Variants of a minibinder against a bacterial HTH hxlR-type domain-containing protein

Target sequence: MRSDCPISFLLDLFGDKWSFLVIRDLLQGKKFYKEFSASKEGIATNILSDRLKKLEANGIVVSKVCEELRTKKEYSLTEKGKDLIPIIIDMILWSDKYQEGLDVPEGLVEREQQDRQALITEIKAGL

Starting binder: SPQAELLAFFEEEYRKIKYRFENESPTLEELADFVEALATMVFMSEDIYNESSDEGLRRRIAVAIGKYNALIKKVEARKAELAQ

Co-folded model of the target and the binder:
Amino acid sequence: MRSDCPISFLLDLFGDKWSFLVIRDLLQGKKFYKEFSASKEGIATNILSDRLKKLEANGIVVSKVCEELRTKKEYSLTEKGKDLIPIIIDMILWSDKYQEGLDVPEGLVEREQQDRQALITEIKAGL
Amino acid sequence: SPQAELLAFFEEEYRKIKYRFENESPTLEELADFVEALATMVFMSEDIYNESSDEGLRRRIAVAIGKYNALIKKVEARKAELAQ
């Protein structure tokens, strides 16, 4: 361990945009490698594979082999991974505050202001 | 063994993907499916490699992973070519 700083620890787990974009895609209900690969940001195959393996090794993501096709894996967030939801919400809120025209999920800001915990619970329930 | 059966299944899937890639003019969607399958096969083969103490088996798995990764590079190059 190179540092005992909590921020440094978090950055070692997903201190690049690709890790957070995979987590975003999982929160949107995507489950399969092909879906992550199709994201607008254009993640390269070697990077996507590396990030999925790292996220799984660190307990953020879990995968299982699909019953109908043994060369296909379904990925999902663990409970540890789902605990990132409040962080992702705050990233969205910060971005919306400082940049107009971003594709903010409809009603997210209002719902967070009304009842943040209910919003978090609803997002977790949809996973 | 279940691991040996799975590795043999992956080698057969590799041959099928390679044949289709070289002979059937796959669409962008089919090329994406090939990458998904090959990347999954690499991922799972690495798990078997790390769990095995049989050096002969580990060597064969490493060769297989090399083949799968090489084909991924070719498929991705074709995808880029078709997407322009």

Every structure and every verdict on binding here comes from a computed prediction, not a measurement.

1. Q: After the change E36I, does the binder bind the target more or less avidly?

A: Far less avidly, the prediction says. In the starting design, our first reference, binder Glu36 hydrogen-bonds to the backbone of target Tyr33 and Lys34 and rests against both, as well as Lys72. Isoleucine's side chain cannot make such bonds, which may be why this design has no reliable placement on the target. Glu36 stays.

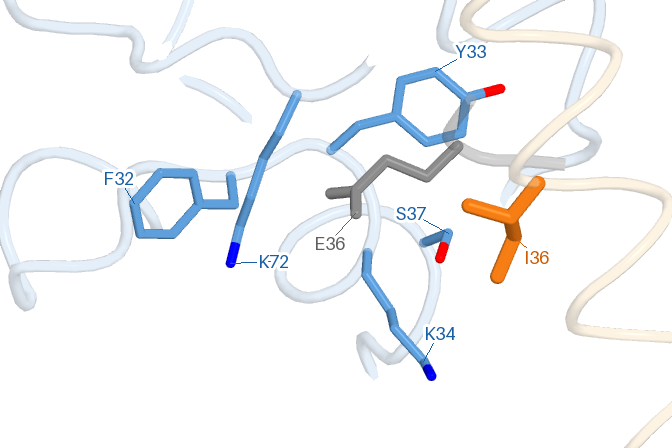
E36I near target Tyr33, Lys34 and Lys72, with the old side chain in gray, the new one in orange and target residues in blue. In every panel, a dashed line is a polar contact in that particular model; some don't hold up in repeat predictions, and the text doesn't count them.

2. Q: Can the D47N design out-bind the reference?

A: No, its predicted binding falls far short. Binder Asp47 has no lasting contact with the target, yet with asparagine there the complex becomes uncertain. Losing a negative charge may matter on this lysine-rich target surface, but the contacts do not explain the result. Asp47 stays.

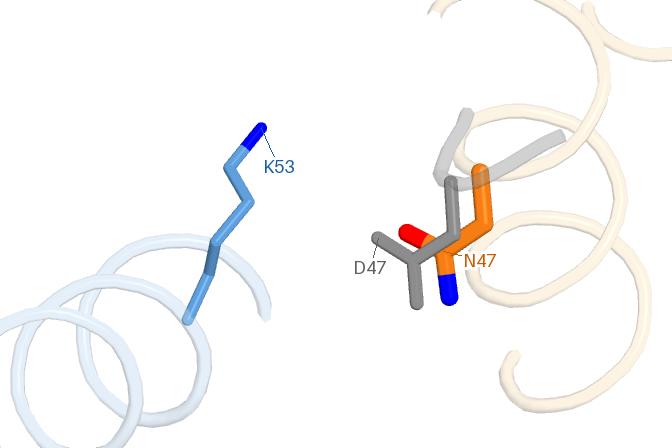
D47N shown with target Lys53.

3. Q: The M44L design and the reference bind the target about equally. True or false?

A: False; this design is predicted to bind better. Binder Met44, in the second helix, lies against Val65 and Lys73 on the target's strands. Leucine keeps only the Val65 contact, while binder Phe43 now reaches target Ser49. A branched, less flexible side chain may settle more readily here. This design becomes the reference.

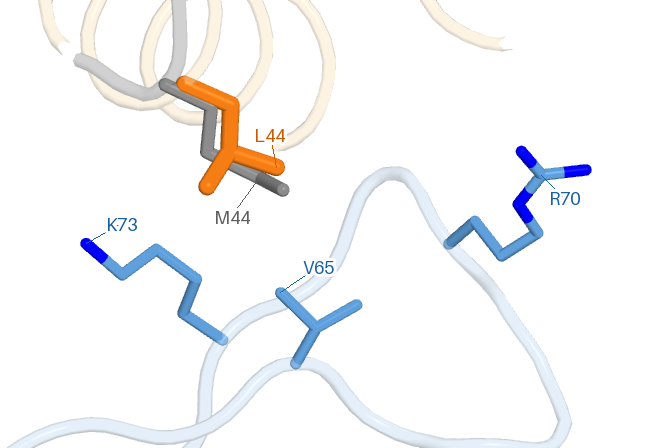
M44L beside target Val65, Arg70 and Lys73.

4. Q: How would you describe the impact of D33W with E36D on binding?

A: Strongly negative, by prediction. Tryptophan cannot form binder Asp33's salt bridge to target Lys34, and aspartate shortens the side chain with which binder Glu36 reaches the target backbone. No dependable bound arrangement emerges, and either change could be responsible. Neither is kept.

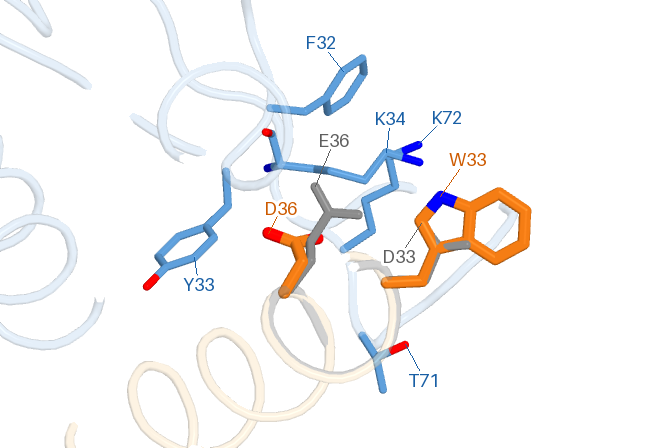
D33W and E36D, laid onto the earlier design's pose, near target Tyr33, Lys34 and Lys72.

5. Q: If I may ask, do E29D and A39V reduce how well the binder holds onto the target?

A: No, the modelled hold becomes much firmer. Binder Asp29 preserves the salt bridge to target Lys34, and Val39 meets target Tyr33 as alanine does, perhaps covering more of the ring. Binder Asp33 and Leu44 gain packing against target Lys34 and Lys73 respectively, while binder Thr40 leaves target Lys73 and binder Ile72 leaves target Thr45. The credit belongs to the pair, and both changes enter the reference.

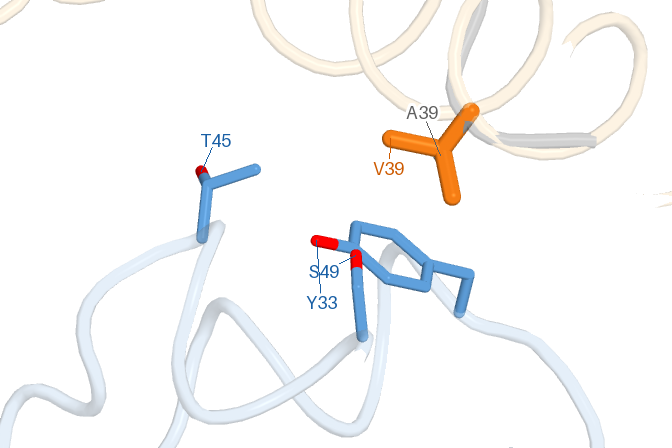
A39V with target Tyr33, Thr45 and Ser49.

6. Q: After K79M, is the target bound more or less avidly?

A: Apparently neither; computed binding looks unchanged. At binder position 79, in the third helix, neither lysine nor methionine engages the target consistently, so the lost charge probably matters little. The reference keeps Lys79.

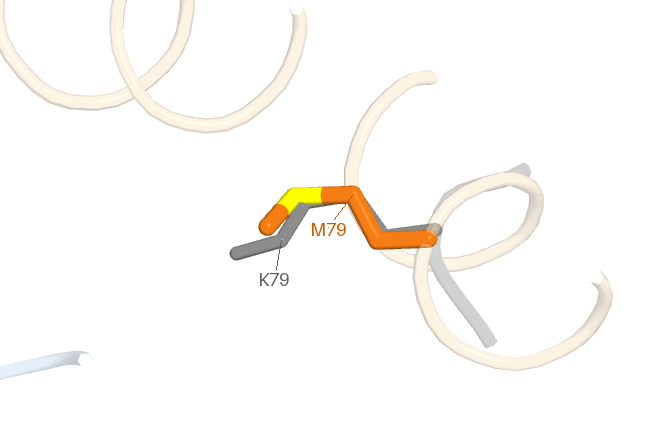
K79M, with no target residue close enough to be drawn.

7. Q: Can a design with I61A and E76D out-bind the reference?

A: Yes, it is predicted to. Both changes lie in the binder's third helix. Asp76 retains glutamate's hydrogen bond to target Thr45 but not its packing there, and binder position 61 makes no regular target contact before or after. These contacts do not account for the gain or show which change supplies it. Both are carried into the new reference.

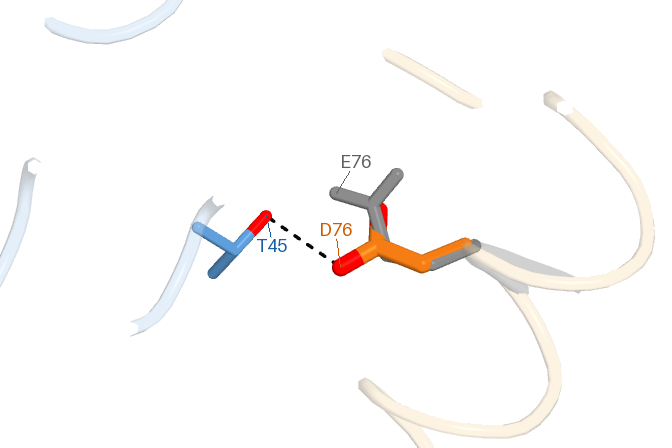
E76D next to target Thr45.

8. Q: With D29W and E36D, the binder binds about as well as the reference. True or false?

A: False; it is expected to bind far worse. Binder Trp29 leans on target Lys34 but cannot replace aspartate's salt bridge. Binder Asp36 still hydrogen-bonds to the backbone of target Lys34, yet loses the bond to target Tyr33 and the contact with Lys72. Lost charge and shorter reach may both contribute, and the pair is dropped.

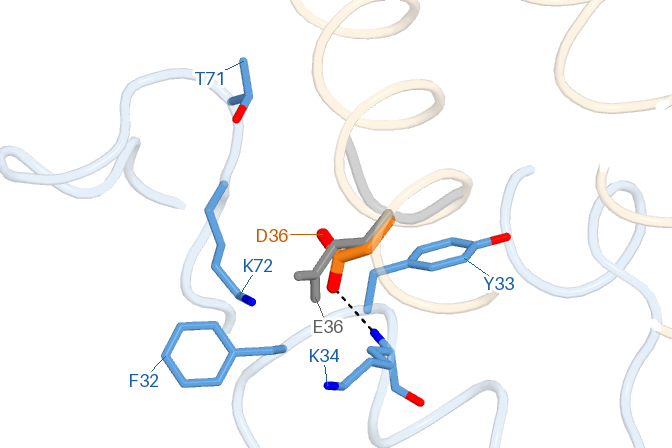
E36D among target Phe32, Tyr33, Lys34 and Lys72.

9. Q: What impact do E13F and D33P together have on binding?

A: A very negative one, the computation suggests. Binder Phe13 keeps glutamate's contact with target Thr71 and adds Leu69. However, target Lys34 loses its salt bridges to binder positions 29 and 33 and its packing with binder Ala32. Proline may distort the second helix, although its effect is not isolated here. The reference stands.

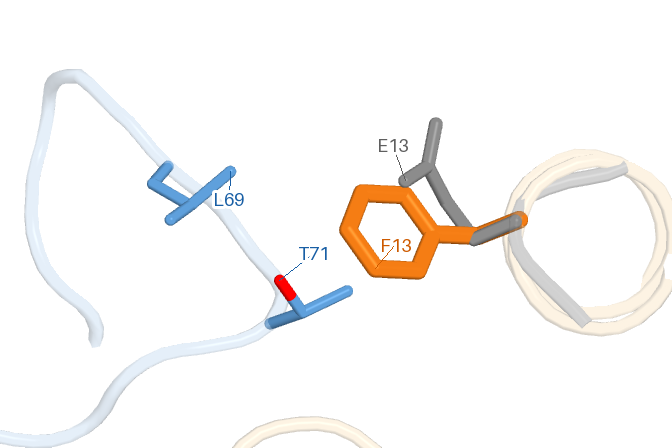
E13F with target Leu69 and Thr71.

10. Q: Forgive my asking, but does T40Y loosen the binder's hold on the target?

A: Yes, the predicted hold is greatly reduced. Binder Thr40 hydrogen-bonds to the backbone of Thr71 in a target loop and nestles against Thr71 and Lys72. Tyrosine gives up that bond and spreads onto target Val65, Arg70 and Lys73. Meanwhile binder Phe10 and Met41 lose target Thr71, and binder Leu44 loses target Val65, suggesting that the ring crowds out its neighbors. Thr40 stays.

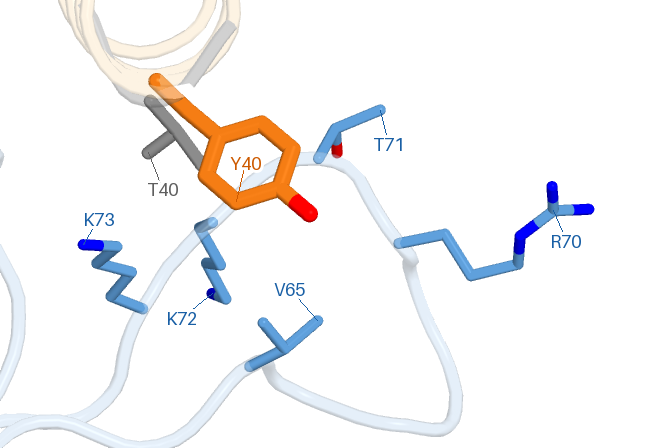
T40Y with target Val65, Arg70, Thr71, Lys72 and Lys73.

11. Q: After L6E, does the binder bind more or less avidly?

A: Neither, it seems; predicted binding is about the same. Binder Leu6, in the first helix, only grazes target Arg70, and glutamate does likewise. An opposite charge probably offers little without a closer approach. Leu6 remains.

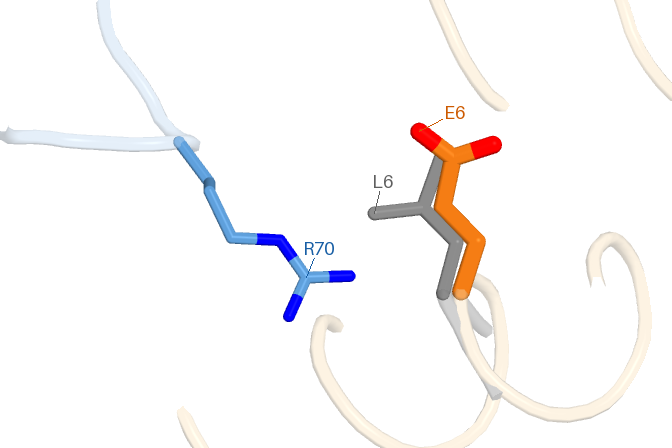
L6E near target Arg70.

12. Q: Can the design carrying F43M and L44R out-bind the reference?

A: No, the prediction is a tie. Binder Met43 covers target Ser49 and Lys53 as phenylalanine does. Binder Arg44 keeps target Val65, loses Lys73 and hydrogen-bonds to the backbone of Arg70, close to that residue's own positive charge. Gains and costs may cancel, and the reference is unchanged.

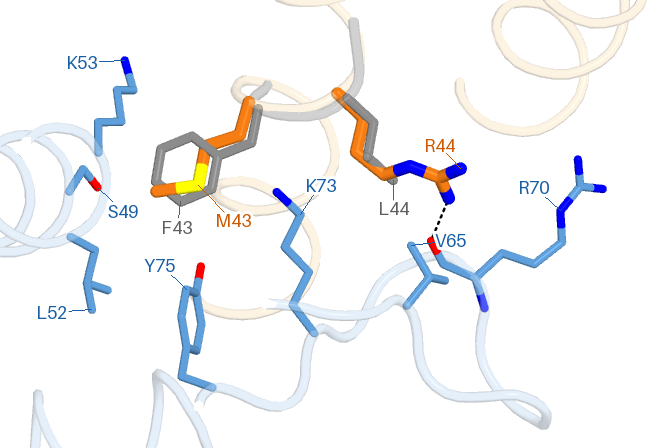
F43M and L44R with target Ser49, Lys53, Val65, Arg70 and Lys73.

13. Q: E36D with F43L leaves binding about equal to that of the reference. True or false?

A: False; modelled binding is worse. Binder Asp36 again misses the backbone of target Tyr33 and the contact with Lys72, while binder Leu43 touches target Lys53 but no longer Ser49. Both side chains may be too short for their partners, though their effects cannot be separated. Neither change is kept.

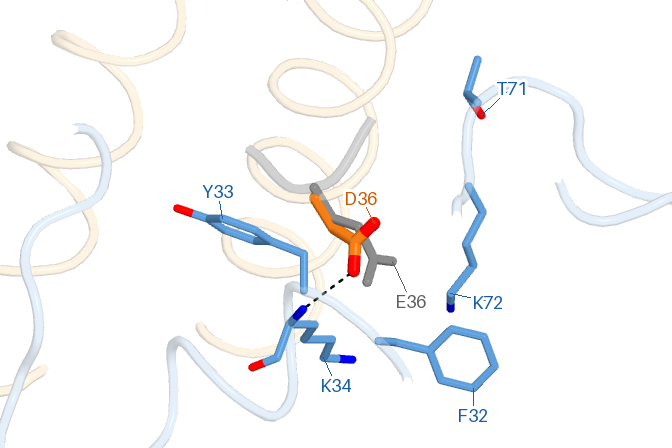
E36D beside target Tyr33, Lys34, Thr71 and Lys72.

14. Q: How would you describe the impact of F10Q with T40Y?

A: Sharply negative for predicted binding. Binder Gln10 lacks phenylalanine's contact with target Thr71, and Tyr40 again trades the bond to the target backbone for wider packing. Binder Glu13 and Met41 also come away from target Thr71, and binder Leu44 from target Val65. Since T40Y alone fares so poorly, the cost of F10Q is unclear. The reference stands.

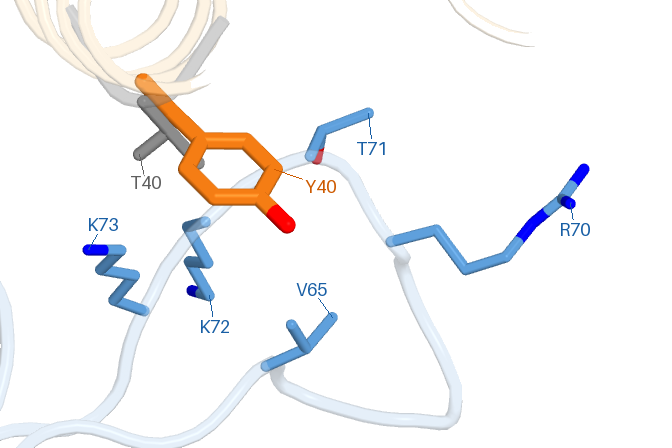
T40Y among target Val65, Thr71, Lys72 and Lys73.

15. Q: May I ask whether S53T and K73G reduce the binder's hold on the target?

A: No, the computed hold is essentially unaffected. Binder Ser53 sits in a loop and binder Lys73 in the third helix, and neither they nor their replacements stay in touch with the target. Glycine can destabilize a helix, but the pair shows no clear penalty. Neither is carried forward.

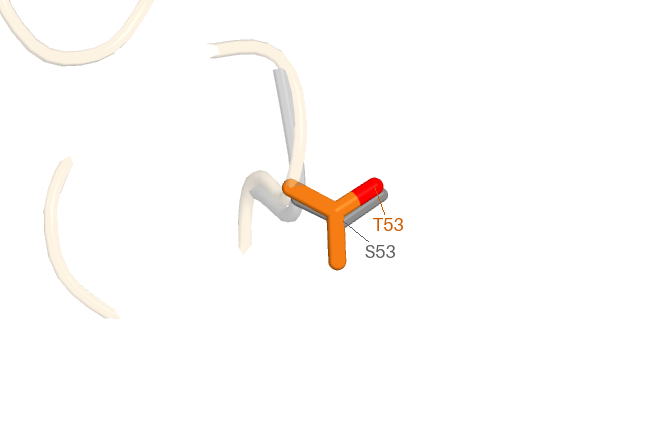
S53T, with no target residue near enough to appear.

16. Q: After E13D and E46K, is the target bound more or less avidly?

A: Much less avidly, by prediction, and the binder's placement becomes uncertain. In the reference, binder Glu13 rests on target Thr71 and binder Glu46 forms a salt bridge with target Lys53. Reversing that charge plausibly turns attraction into repulsion, though the shorter Asp13 may also contribute. Both changes are set aside.

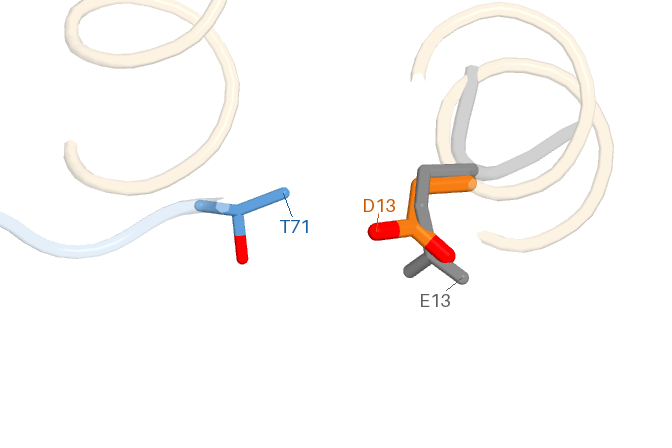
E13D, laid onto the earlier design's pose, beside target Thr71.

17. Q: Can the T40I design out-bind the reference?

A: No, it is expected to tie. Binder Ile40 loses the hydrogen bond to the backbone of target Thr71, but still fits against Thr71 and Lys72 and adds Lys73. Isoleucine branches like threonine, and its extra packing may offset the missing bond. This suggests that tyrosine's difficulty here is mainly bulk. Thr40 stays.

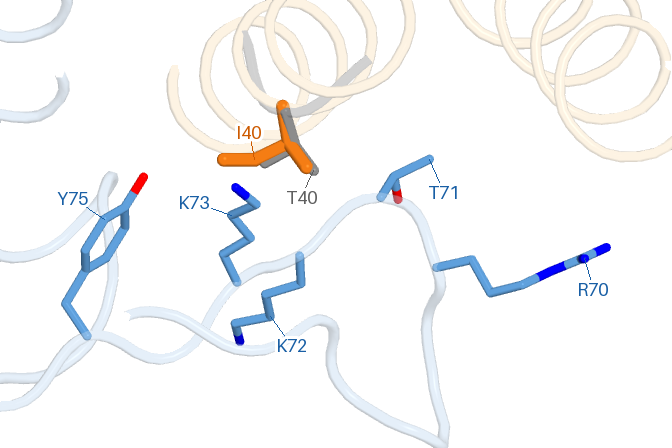
T40I with target Thr71, Lys72 and Lys73.

The best design overall is design 7, which carries E29D, A39V, M44L, I61A and E76D. It has a confidently modelled interface and is predicted to bind far better than the start.

Its sequence: SPQAELLAFFEEEYRKIKYRFENESPTLDELADFVEALVTMVFLSEDIYNESSDEGLRRRAAVAIGKYNALIKKVDARKAELAQ

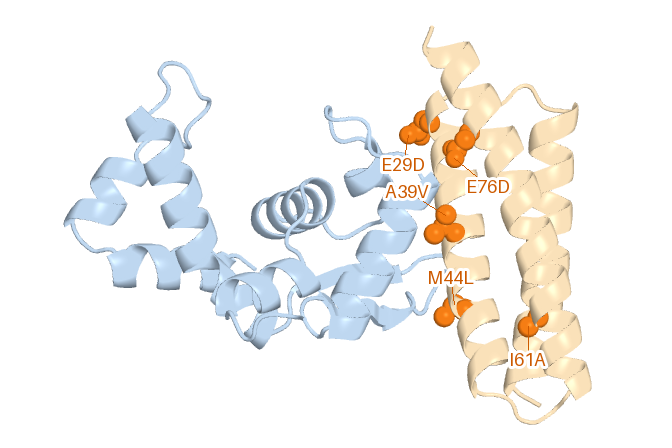
The whole final complex, with the target in pale blue, the binder in pale orange and side chains that differ from the start as orange spheres.

So what does this target want from a binder? The predictions favor an acidic second helix, with Asp29 and Asp33 facing target Lys34, Glu46 facing target Lys53, and Glu36 long enough to reach the backbone of target Tyr33 and Lys34. They also favor keeping binder Asp47, despite its lack of a steady partner.

Between these charges, they favor modest, branched side chains on the binder: Leu44 against target Val65, threonine or isoleucine at 40 against the target's Thr71 loop, and Val39 against target Tyr33, although Val39 is tested only alongside Asp29. Binder Phe43 covers target Ser49 and Lys53, while binder Phe9, Phe10, Glu13 and Met41 line the target loop at Arg70 and Thr71. Binder Asp76, favored together with Ala61, hydrogen-bonds to target Thr45.

The predictions argue against isoleucine at binder position 36 and a large ring at 40. From paired changes, they also caution against shortening Glu36, replacing the acids at 29 or 33 with tryptophan, putting proline at 33 and reversing the charge at 46.